Designing a minibinder against an archaeal zinc-ribbon protein

The starting design is a 63-residue minibinder that lies across its target, a zinc-ribbon domain-containing protein from Archaea, using one strand and two helices.

Target: MRRPFKEDVRGSGMASRDPEGRPEIPEGLLATLIQELEGEDAPFVKHLDKELELKWLDEDESRLGFTRFELGHHELYRRRRLGAPPGPITIALNPILSDDGALFRHTLTHELLHAAGLLDHDGLHAEIVSRIAPAPKLRDSPVLMRLRERVLQELPEEQWICGKCGHTWERRRVTRPTRCPKCASRFEAK

Starting design: MEFPFDIKGLVLFVITAHEHIEDYKLSGDSSPEAKERVRQKMIEAAKKYGIPESFVFLIDIDN

Computed backbone of the complex, before any changes:
Amino acid sequence: MRRPFKEDVRGSGMASRDPEGRPEIPEGLLATLIQELEGEDAPFVKHLDKELELKWLDEDESRLGFTRFELGHHELYRRRRLGAPPGPITIALNPILSDDGALFRHTLTHELLHAAGLLDHDGLHAEIVSRIAPAPKLRDSPVLMRLRERVLQELPEEQWICGKCGHTWERRRVTRPTRCPKCASRFEAK
Amino acid sequence: MEFPFDIKGLVLFVITAHEHIEDYKLSGDSSPEAKERVRQKMIEAAKKYGIPESFVFLIDIDN
Repeated sequence: MRRPFKEDVRGSGMASRDPEGRPEIPEGLLATLIQELEGEDAPFVKHLDKELELKWLDEDESRLGFTRFELGHHELYRRRRLGAPPGPITIALNPILSDDGALFRHTLTHELLHAAGLLDHDGLHAEIVSRIAPAPKLRDSPVLMRLRERVLQELPEEQWICGKCGHTWERRRVTRPTRCPKCASRFEAK
Repeated sequence: MEFPFDIKGLVLFVITAHEHIEDYKLSGDSSPEAKERVRQKMIEAAKKYGIPESFVFLIDIDN
């Protein structure tokens, strides 16, 4: 039987809001991830409790997070193939995530899967993160809403013009609208 | 070796996916074929912005 993520929300947001400390893995998340990864596809998973360090990124960071292995490409992949310990792993997370528990859990789970040895964004990685810690919907994520507004404010001051009726309206979206809001004729170019 | 996750690409994907859903809802066509077309547009946006497929699951077209 599958547990709803909503039941685990109580602790993760509070733990992620310690700005003087380090980000902490929400209670039960690592155990759940280990259970979901049972098998050979994630050879580093059994080493995570010993090799992993979490930290916060600087506030001006352009990344939401990263997973870093101390080892270089060739040695890391050799150890992955052999199931040997990966060496020191750092997961770093953007402090903006402290404002959004669901996005924090999603981002952390995403990075933990890399640390466990799922180095590509393939179907297995996507399926597991979506099952364990789905990303929040836009309307439910204060962080995504804030970032969205920043991007929209940076859009060029341009106007759309309907080729059929001449109606003009301001650009308030990234993609071209498919229909004119006044005459409903198709607006999308080929 | 490092595996980064970029903020700008994520935000552009989220905006673009939301806009495609708005267009779908305004079209009046709720058929499975129309929903599949929206899903494909979201997948293409994910590829364009370098976003993992896991974020496509955050978007429920019928929400």

The binder's opening strand pairs backbone to backbone with the target strand from Leu64 to Phe69. Its first helix runs past target Leu147 and Val151 to the loop around Arg173, while its third helix sits near target His106 and Ala126. All structures and outcomes here are computed predictions, not measurements. Each variant is built from the running best, initially the starting design, and compared with it.

Changing isoleucine 15 to arginine is predicted to be harmful. In the first helix, Ile15 rests against target Arg148, Val151 and Val174. The model cannot place the variant reliably, but a positive charge probably suits neither the valines nor the neighboring arginine.

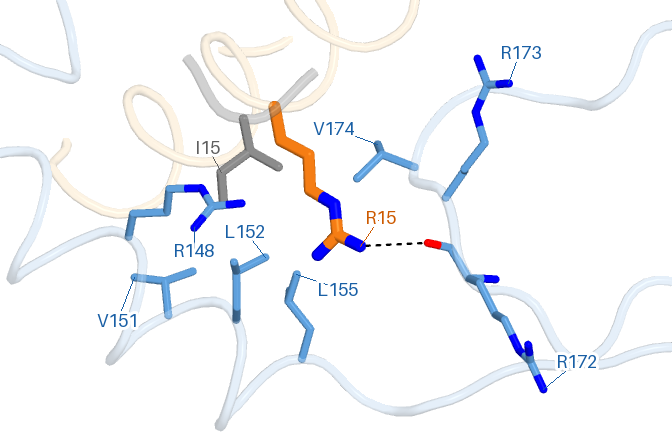
Isoleucine 15 (gray, old) to arginine (orange, new), with target residues including Arg148, Val151 and Val174 in blue. The close-ups each come from a single predicted structure, whose polar contacts are dashed; a bond that most other predictions lack is treated as absent in the text.

With glutamate 2 to histidine, predicted affinity is about the same. Glu2, on the strand, forms salt bridges with target Arg63 and Arg68. Histidine hydrogen-bonds to Arg63 and still lies against target Phe66 and Arg68, so the negative charge appears replaceable. The running best keeps Glu2.

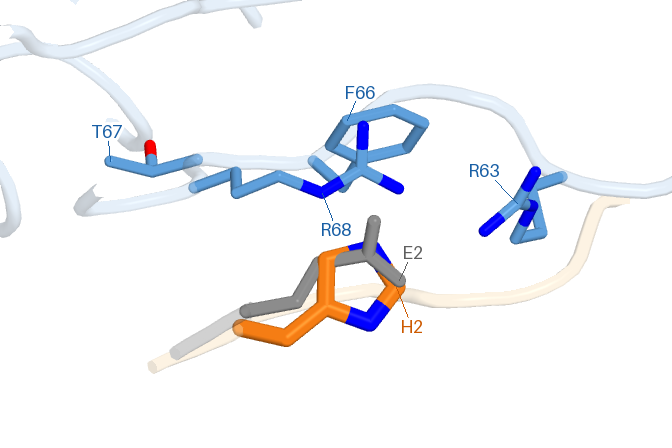
Glutamate 2 to histidine, beside target Arg63, Phe66 and Arg68.

Pairing glutamate 19 to tryptophan with serine 54 to tyrosine makes the design far less likely to bind, by the model. Glu19, in the first helix, forms a salt bridge with target Arg173 and hydrogen bonds with Val174 and Thr175. Ser54, in the third, touches target Ala126. No dependable pose emerges, and either lost polar bonds or added bulk could be responsible.

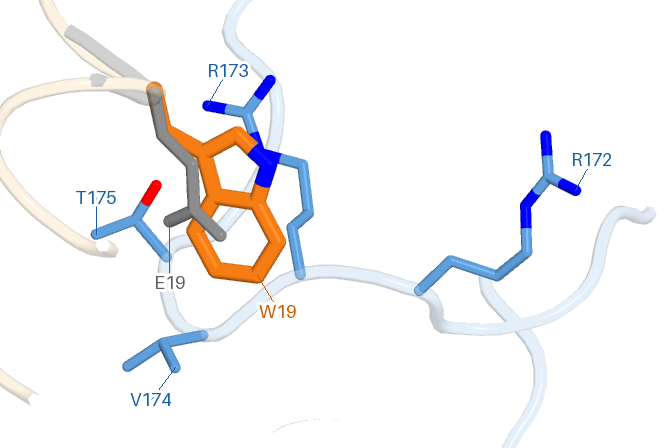
Glutamate 19 to tryptophan, laid onto the earlier pose near target Arg173, Val174 and Thr175.

Predicted affinity decreases sharply with glutamate 19 to proline and aspartate 23 to alanine. Both acids pair with target Arg173, and proline also tends to break helices. Either effect might matter, though the variant's placement is too uncertain to tell.

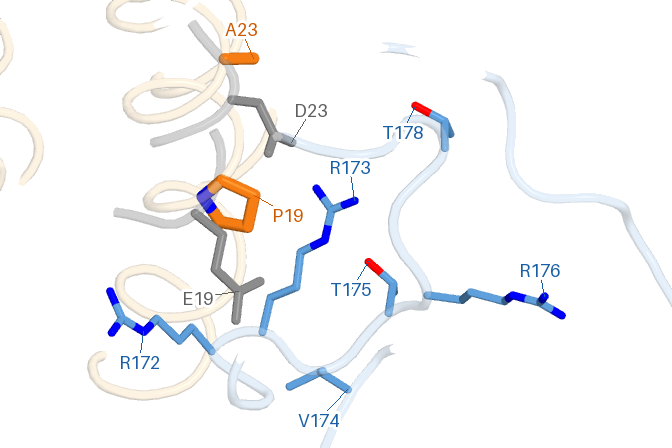
Glutamate 19 to proline and aspartate 23 to alanine, near target Arg173, Thr175 and Thr178.

Aspartate 6 to serine with leucine 58 to glutamate is predicted to be harmless. Position 6 on the strand only grazes target Ser62 before and after, while position 58 in the third helix trades a faint contact with target Ala135 for faint ones with Ala126 and Ser130. Neither edit is kept.

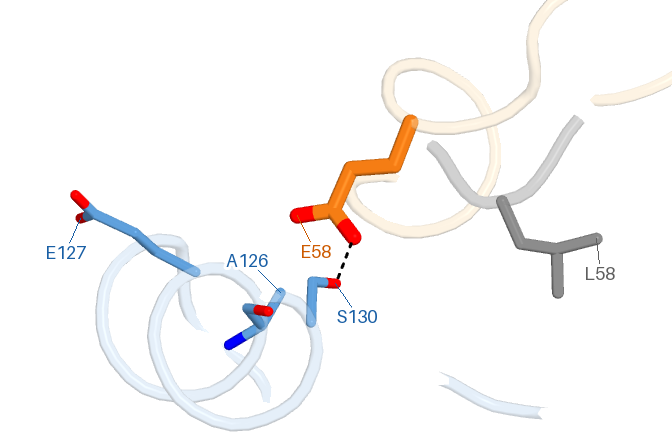
Leucine 58 to glutamate near target Ala126 and Ser130, with the old binder laid onto the new pose.

Changing phenylalanine 3 to isoleucine leaves predicted affinity level. The smaller side chain loses target Phe69 but still meets His114 and Leu119, and the backbone bond to target Thr67 holds. A nonpolar side chain without a ring seems sufficient, although Phe3 stays.

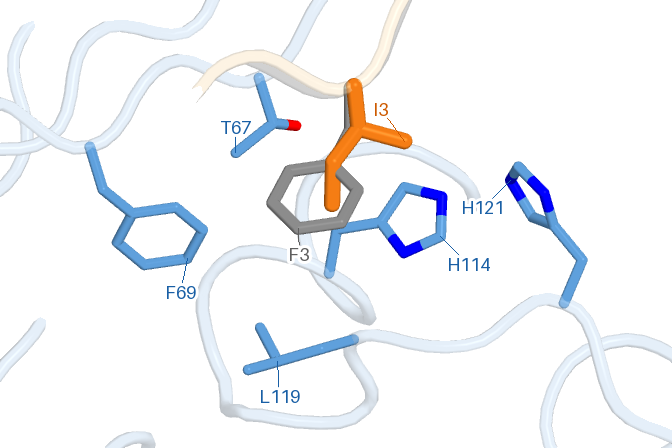
Phenylalanine 3 to isoleucine, among target Phe69, His114 and Leu119.

Glutamate 53 to aspartate is neither superior nor inferior by the score. This third-helix position makes no lasting contact with the target in either form, which probably explains why shortening it matters so little.

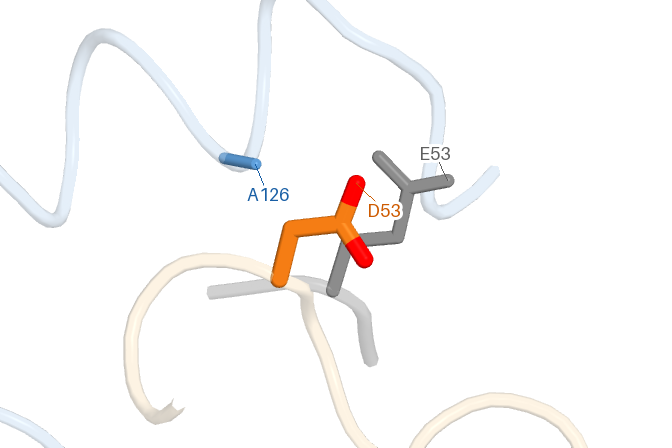
Glutamate 53 to aspartate, with target Ala126.

A variant with aspartate 6 to tyrosine and asparagine 63 to methionine is about as likely to bind, by the model. Tyr6 settles against target Arg63, while the binder's last residue loses a glancing contact with target Lys137. The new packing brings no net gain.

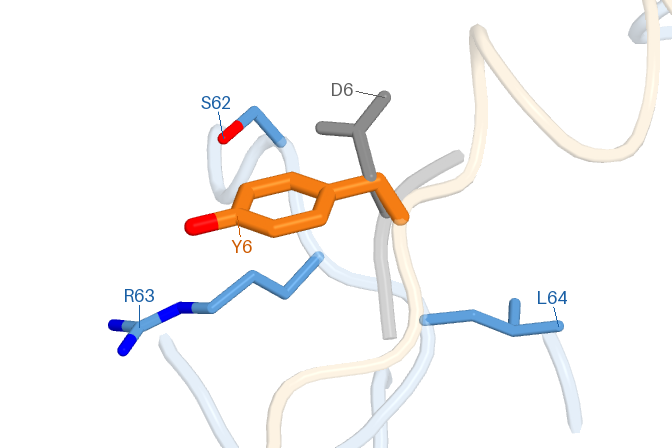
Aspartate 6 to tyrosine, beside target Ser62, Arg63 and Leu64.

Predicted affinity holds steady with glutamate 53 to leucine and leucine 58 to serine. Leu53 just brushes target Ala126, and Ser58 gains hydrogen bonds to target Ser130 and the backbone of Ala135. The contacts do not explain why these bonds fail to help. The starting design remains the running best.

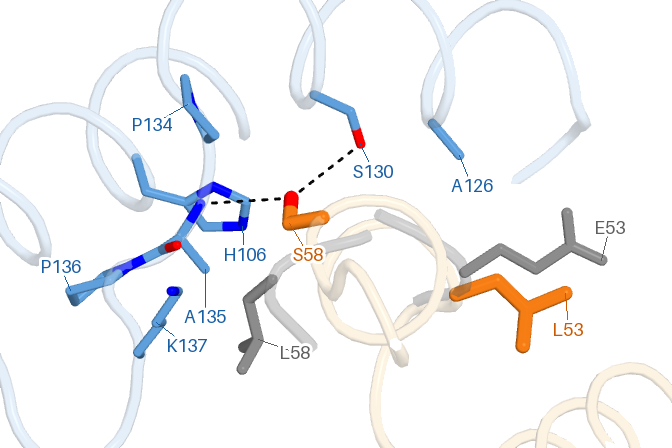
Leucine 58 to serine and glutamate 53 to leucine, near target Ala126, Ser130 and Ala135.

Phenylalanine 5 to isoleucine with isoleucine 7 to leucine is predicted to be helpful. On the strand, position 5 exchanges target Thr107 for Leu64 while keeping His110 and its backbone bonds. At the start of the first helix, Leu7 newly reaches target Ile96. The pair may fit the nonpolar surface around target Leu64 better, but neither edit can be credited alone. Both enter the running best.

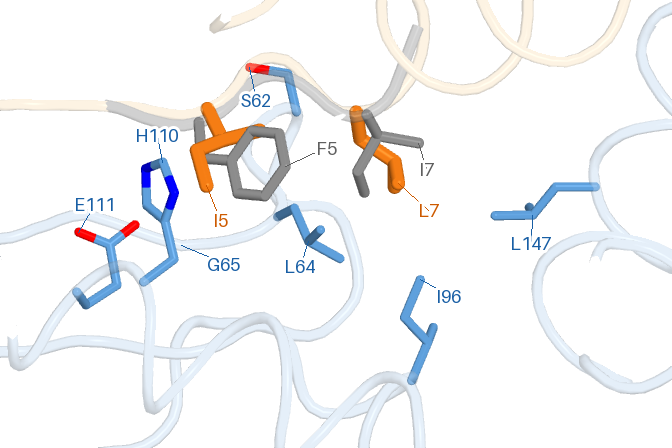
Phenylalanine 5 to isoleucine and isoleucine 7 to leucine, with target Leu64, Ile96 and His110.

Combining isoleucine 5 to aspartate with aspartate 6 to isoleucine is far inferior by the score. The variant has no trustworthy pose. Since position 6 has tolerated serine and tyrosine, the likelier cause is placing a charge where Ile5 meets target Leu64 and His110.

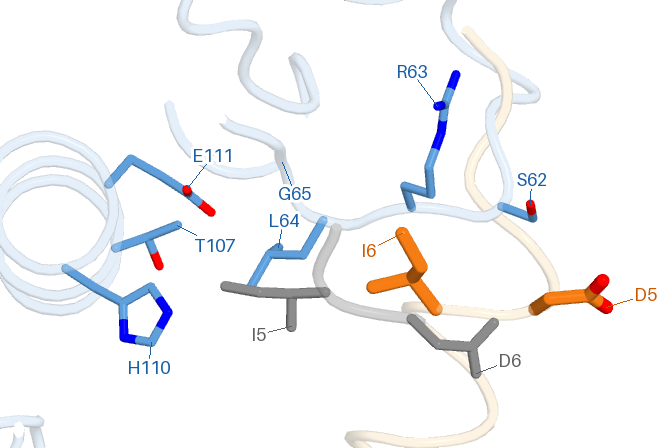
Isoleucine 5 to aspartate and aspartate 6 to isoleucine, laid onto the earlier pose near target Arg63, Leu64 and His110.

With glutamate 2 to aspartate and isoleucine 5 to aspartate, predicted affinity decreases steeply. The binder shifts: Asp2 loses the salt bridges to target Arg63 and Arg68, Asp5 hardly reaches target Leu64, and binder Met1 loses its backbone bonds. Both variants carrying Asp5 fare badly, which suggests that strand pairing depends on a nonpolar side chain there.

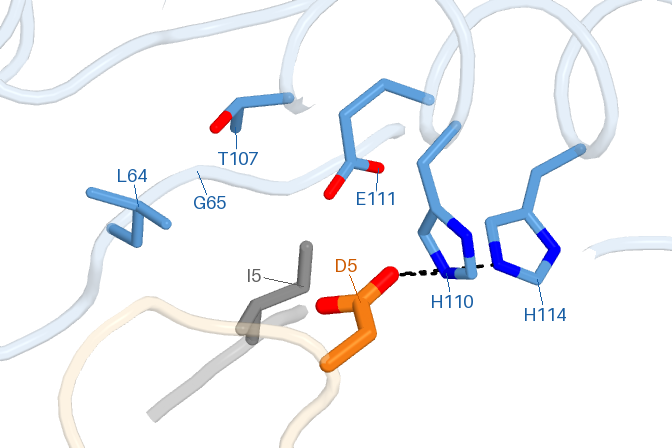
Isoleucine 5 to aspartate, near target Leu64, Gly65 and His110.

Serine 54 to isoleucine with leucine 58 to histidine makes the design more likely to bind, by the model. Where Ser54 touches only target Ala126, Ile54 adds His121 and His125. Position 58 leaves target Ala135 and Pro136 to lie against His106, Ala126 and Val129, with a hydrogen bond to Ser130. Histidine offers both a flat face and polar atoms, and together the edits probably seat the third helix more snugly. Both are carried forward.

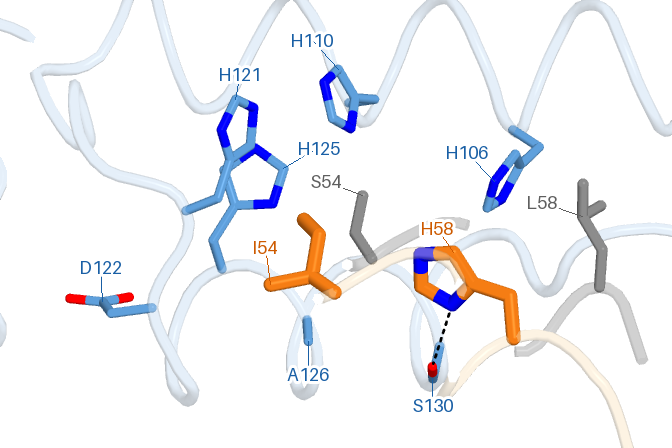
Serine 54 to isoleucine and leucine 58 to histidine, with target His106, His121, His125 and Ser130.

Glutamate 19 to threonine with histidine 58 to threonine is predicted to be very harmful. Thr19 still touches target Arg173 but loses the salt bridge and the hydrogen bonds to that loop. Thr58 only skims target His106, Ser130 and Ala135. Threonine seems too short to replace either residue's contacts, though the two effects cannot be separated.

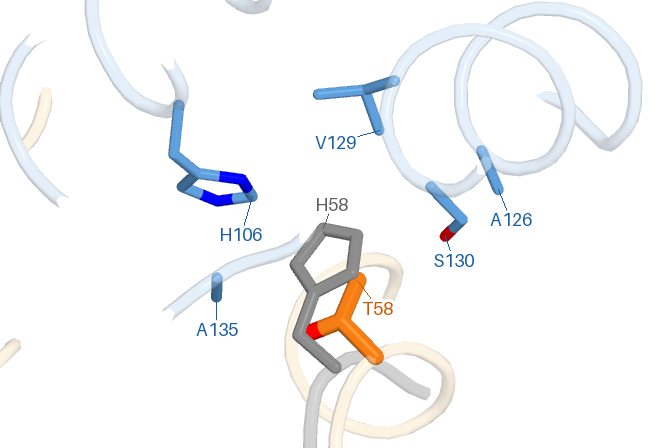
Histidine 58 to threonine, near target His106, Val129 and Ser130.

Predicted affinity is essentially unchanged by aspartate 23 to alanine with phenylalanine 55 to glutamate. Ala23 lets go of target Arg173 and Thr178, and Glu55, in the third helix, loosens the contact with target His110. Even Glu19's salt bridge disappears. Gains elsewhere, including a salt bridge from binder Lys8 to target Glu154, may compensate. The edits are not kept.

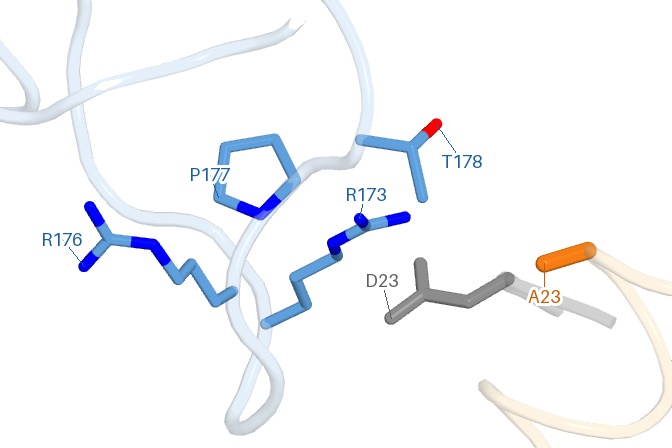
Aspartate 23 to alanine, beside target Arg173 and Thr178.

On changing leucine 10 to tyrosine, predicted affinity increases. Leu10, in the first helix, scarcely reaches target Leu64, whereas tyrosine nestles against Leu64, Leu103 and Leu144. The larger ring apparently fills a nonpolar space that leucine leaves open. This edit is made alone, so it earns the credit, and it joins the running best.

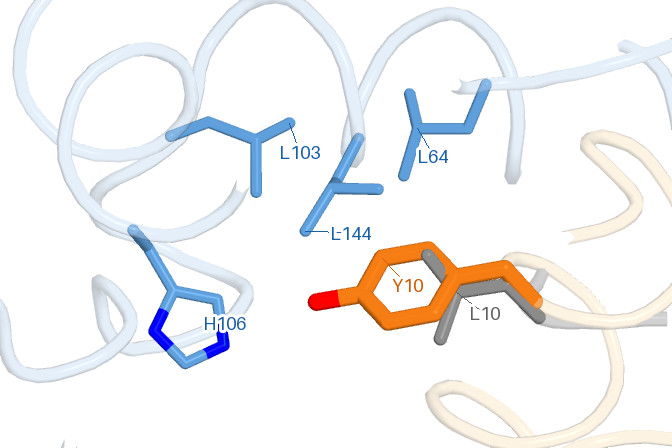
Leucine 10 to tyrosine, among target Leu64, Leu103 and Leu144.

Leucine 7 to isoleucine with isoleucine 54 to alanine is inferior by the score. Ile7 gives up the target's Phe5 for Ser62 and Leu147, while Ala54 keeps target His121 but loses His125 and Ala126. Binder Tyr10 also loses target Leu103, and His58 its hydrogen bond, so the cost may extend beyond the edited positions.

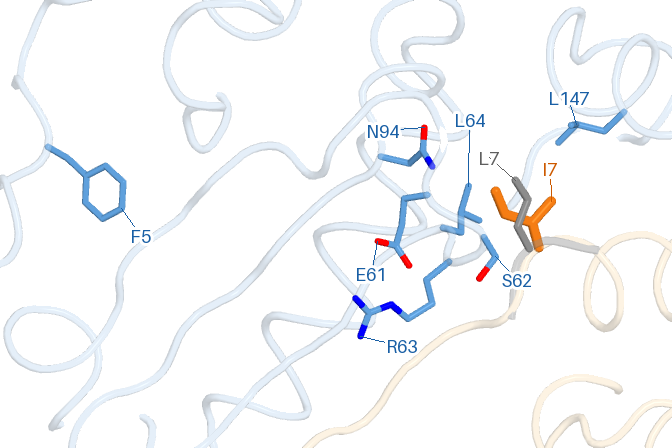
Leucine 7 to isoleucine, with target Phe5, Ser62, Leu64 and Leu147.

Phenylalanine 3 to asparagine with aspartate 23 to alanine leaves the design much less likely to bind, by the model. Asn3 hydrogen-bonds to target His114 and His121 but loses Phe69 and Leu119, and backbone pairing frays at binder Met1 and Ile5. Ala23 again loses the target loop. Because Ala23 is tolerated in another pairing, the polar residue at position 3 is the stronger suspect.

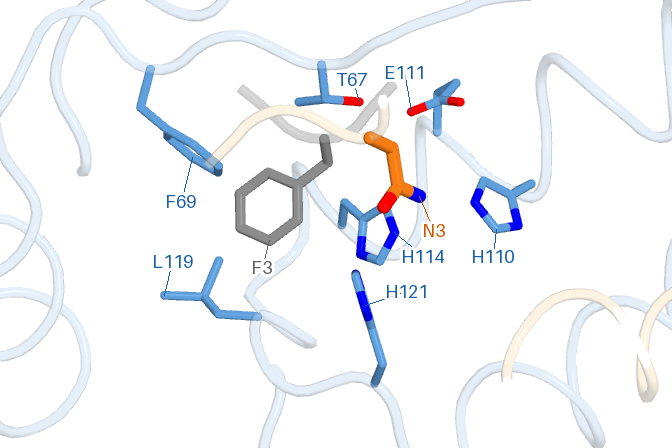
Phenylalanine 3 to asparagine, among target Phe69, His114, Leu119 and His121.

The overall best design carries phenylalanine 5 to isoleucine, isoleucine 7 to leucine, leucine 10 to tyrosine, serine 54 to isoleucine and leucine 58 to histidine. By the model, it is far more likely to bind than the starting design, and its interface is predicted with confidence.

Final design: MEFPIDLKGYVLFVITAHEHIEDYKLSGDSSPEAKERVRQKMIEAAKKYGIPEIFVFHIDIDN

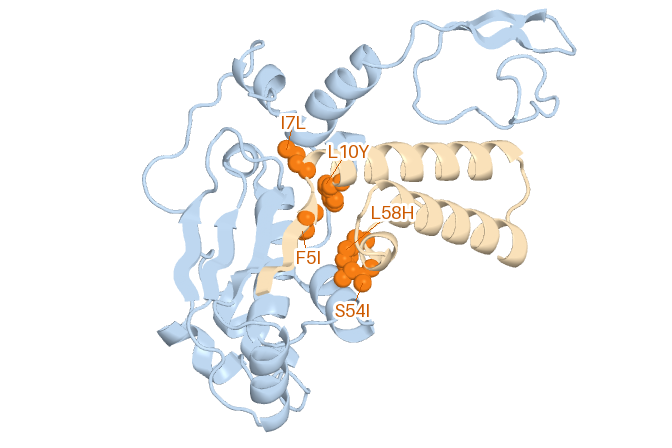
The final complex, with the target in pale blue, the binder in pale orange and side chains that differ from the start as orange spheres.

Against this target, the predictions favor a paired binder strand with nonpolar side chains: phenylalanine or isoleucine at position 3, and isoleucine at 5 together with leucine at nearby 7. In the first helix, they favor tyrosine at 10 against the target's leucines, a nonpolar residue at 15, and glutamate at 19 to hydrogen-bond with the target loop, although position 19 is never edited alone. In the third helix, they favor isoleucine at 54 with histidine at 58, covering the surface around target Ala126.

Binder positions 6, 53 and 63 look permissive, and position 2 accepts histidine. The predictions argue against aspartate at 5, arginine at 15, a small polar residue at 3, and giving up Glu19's hydrogen bonds.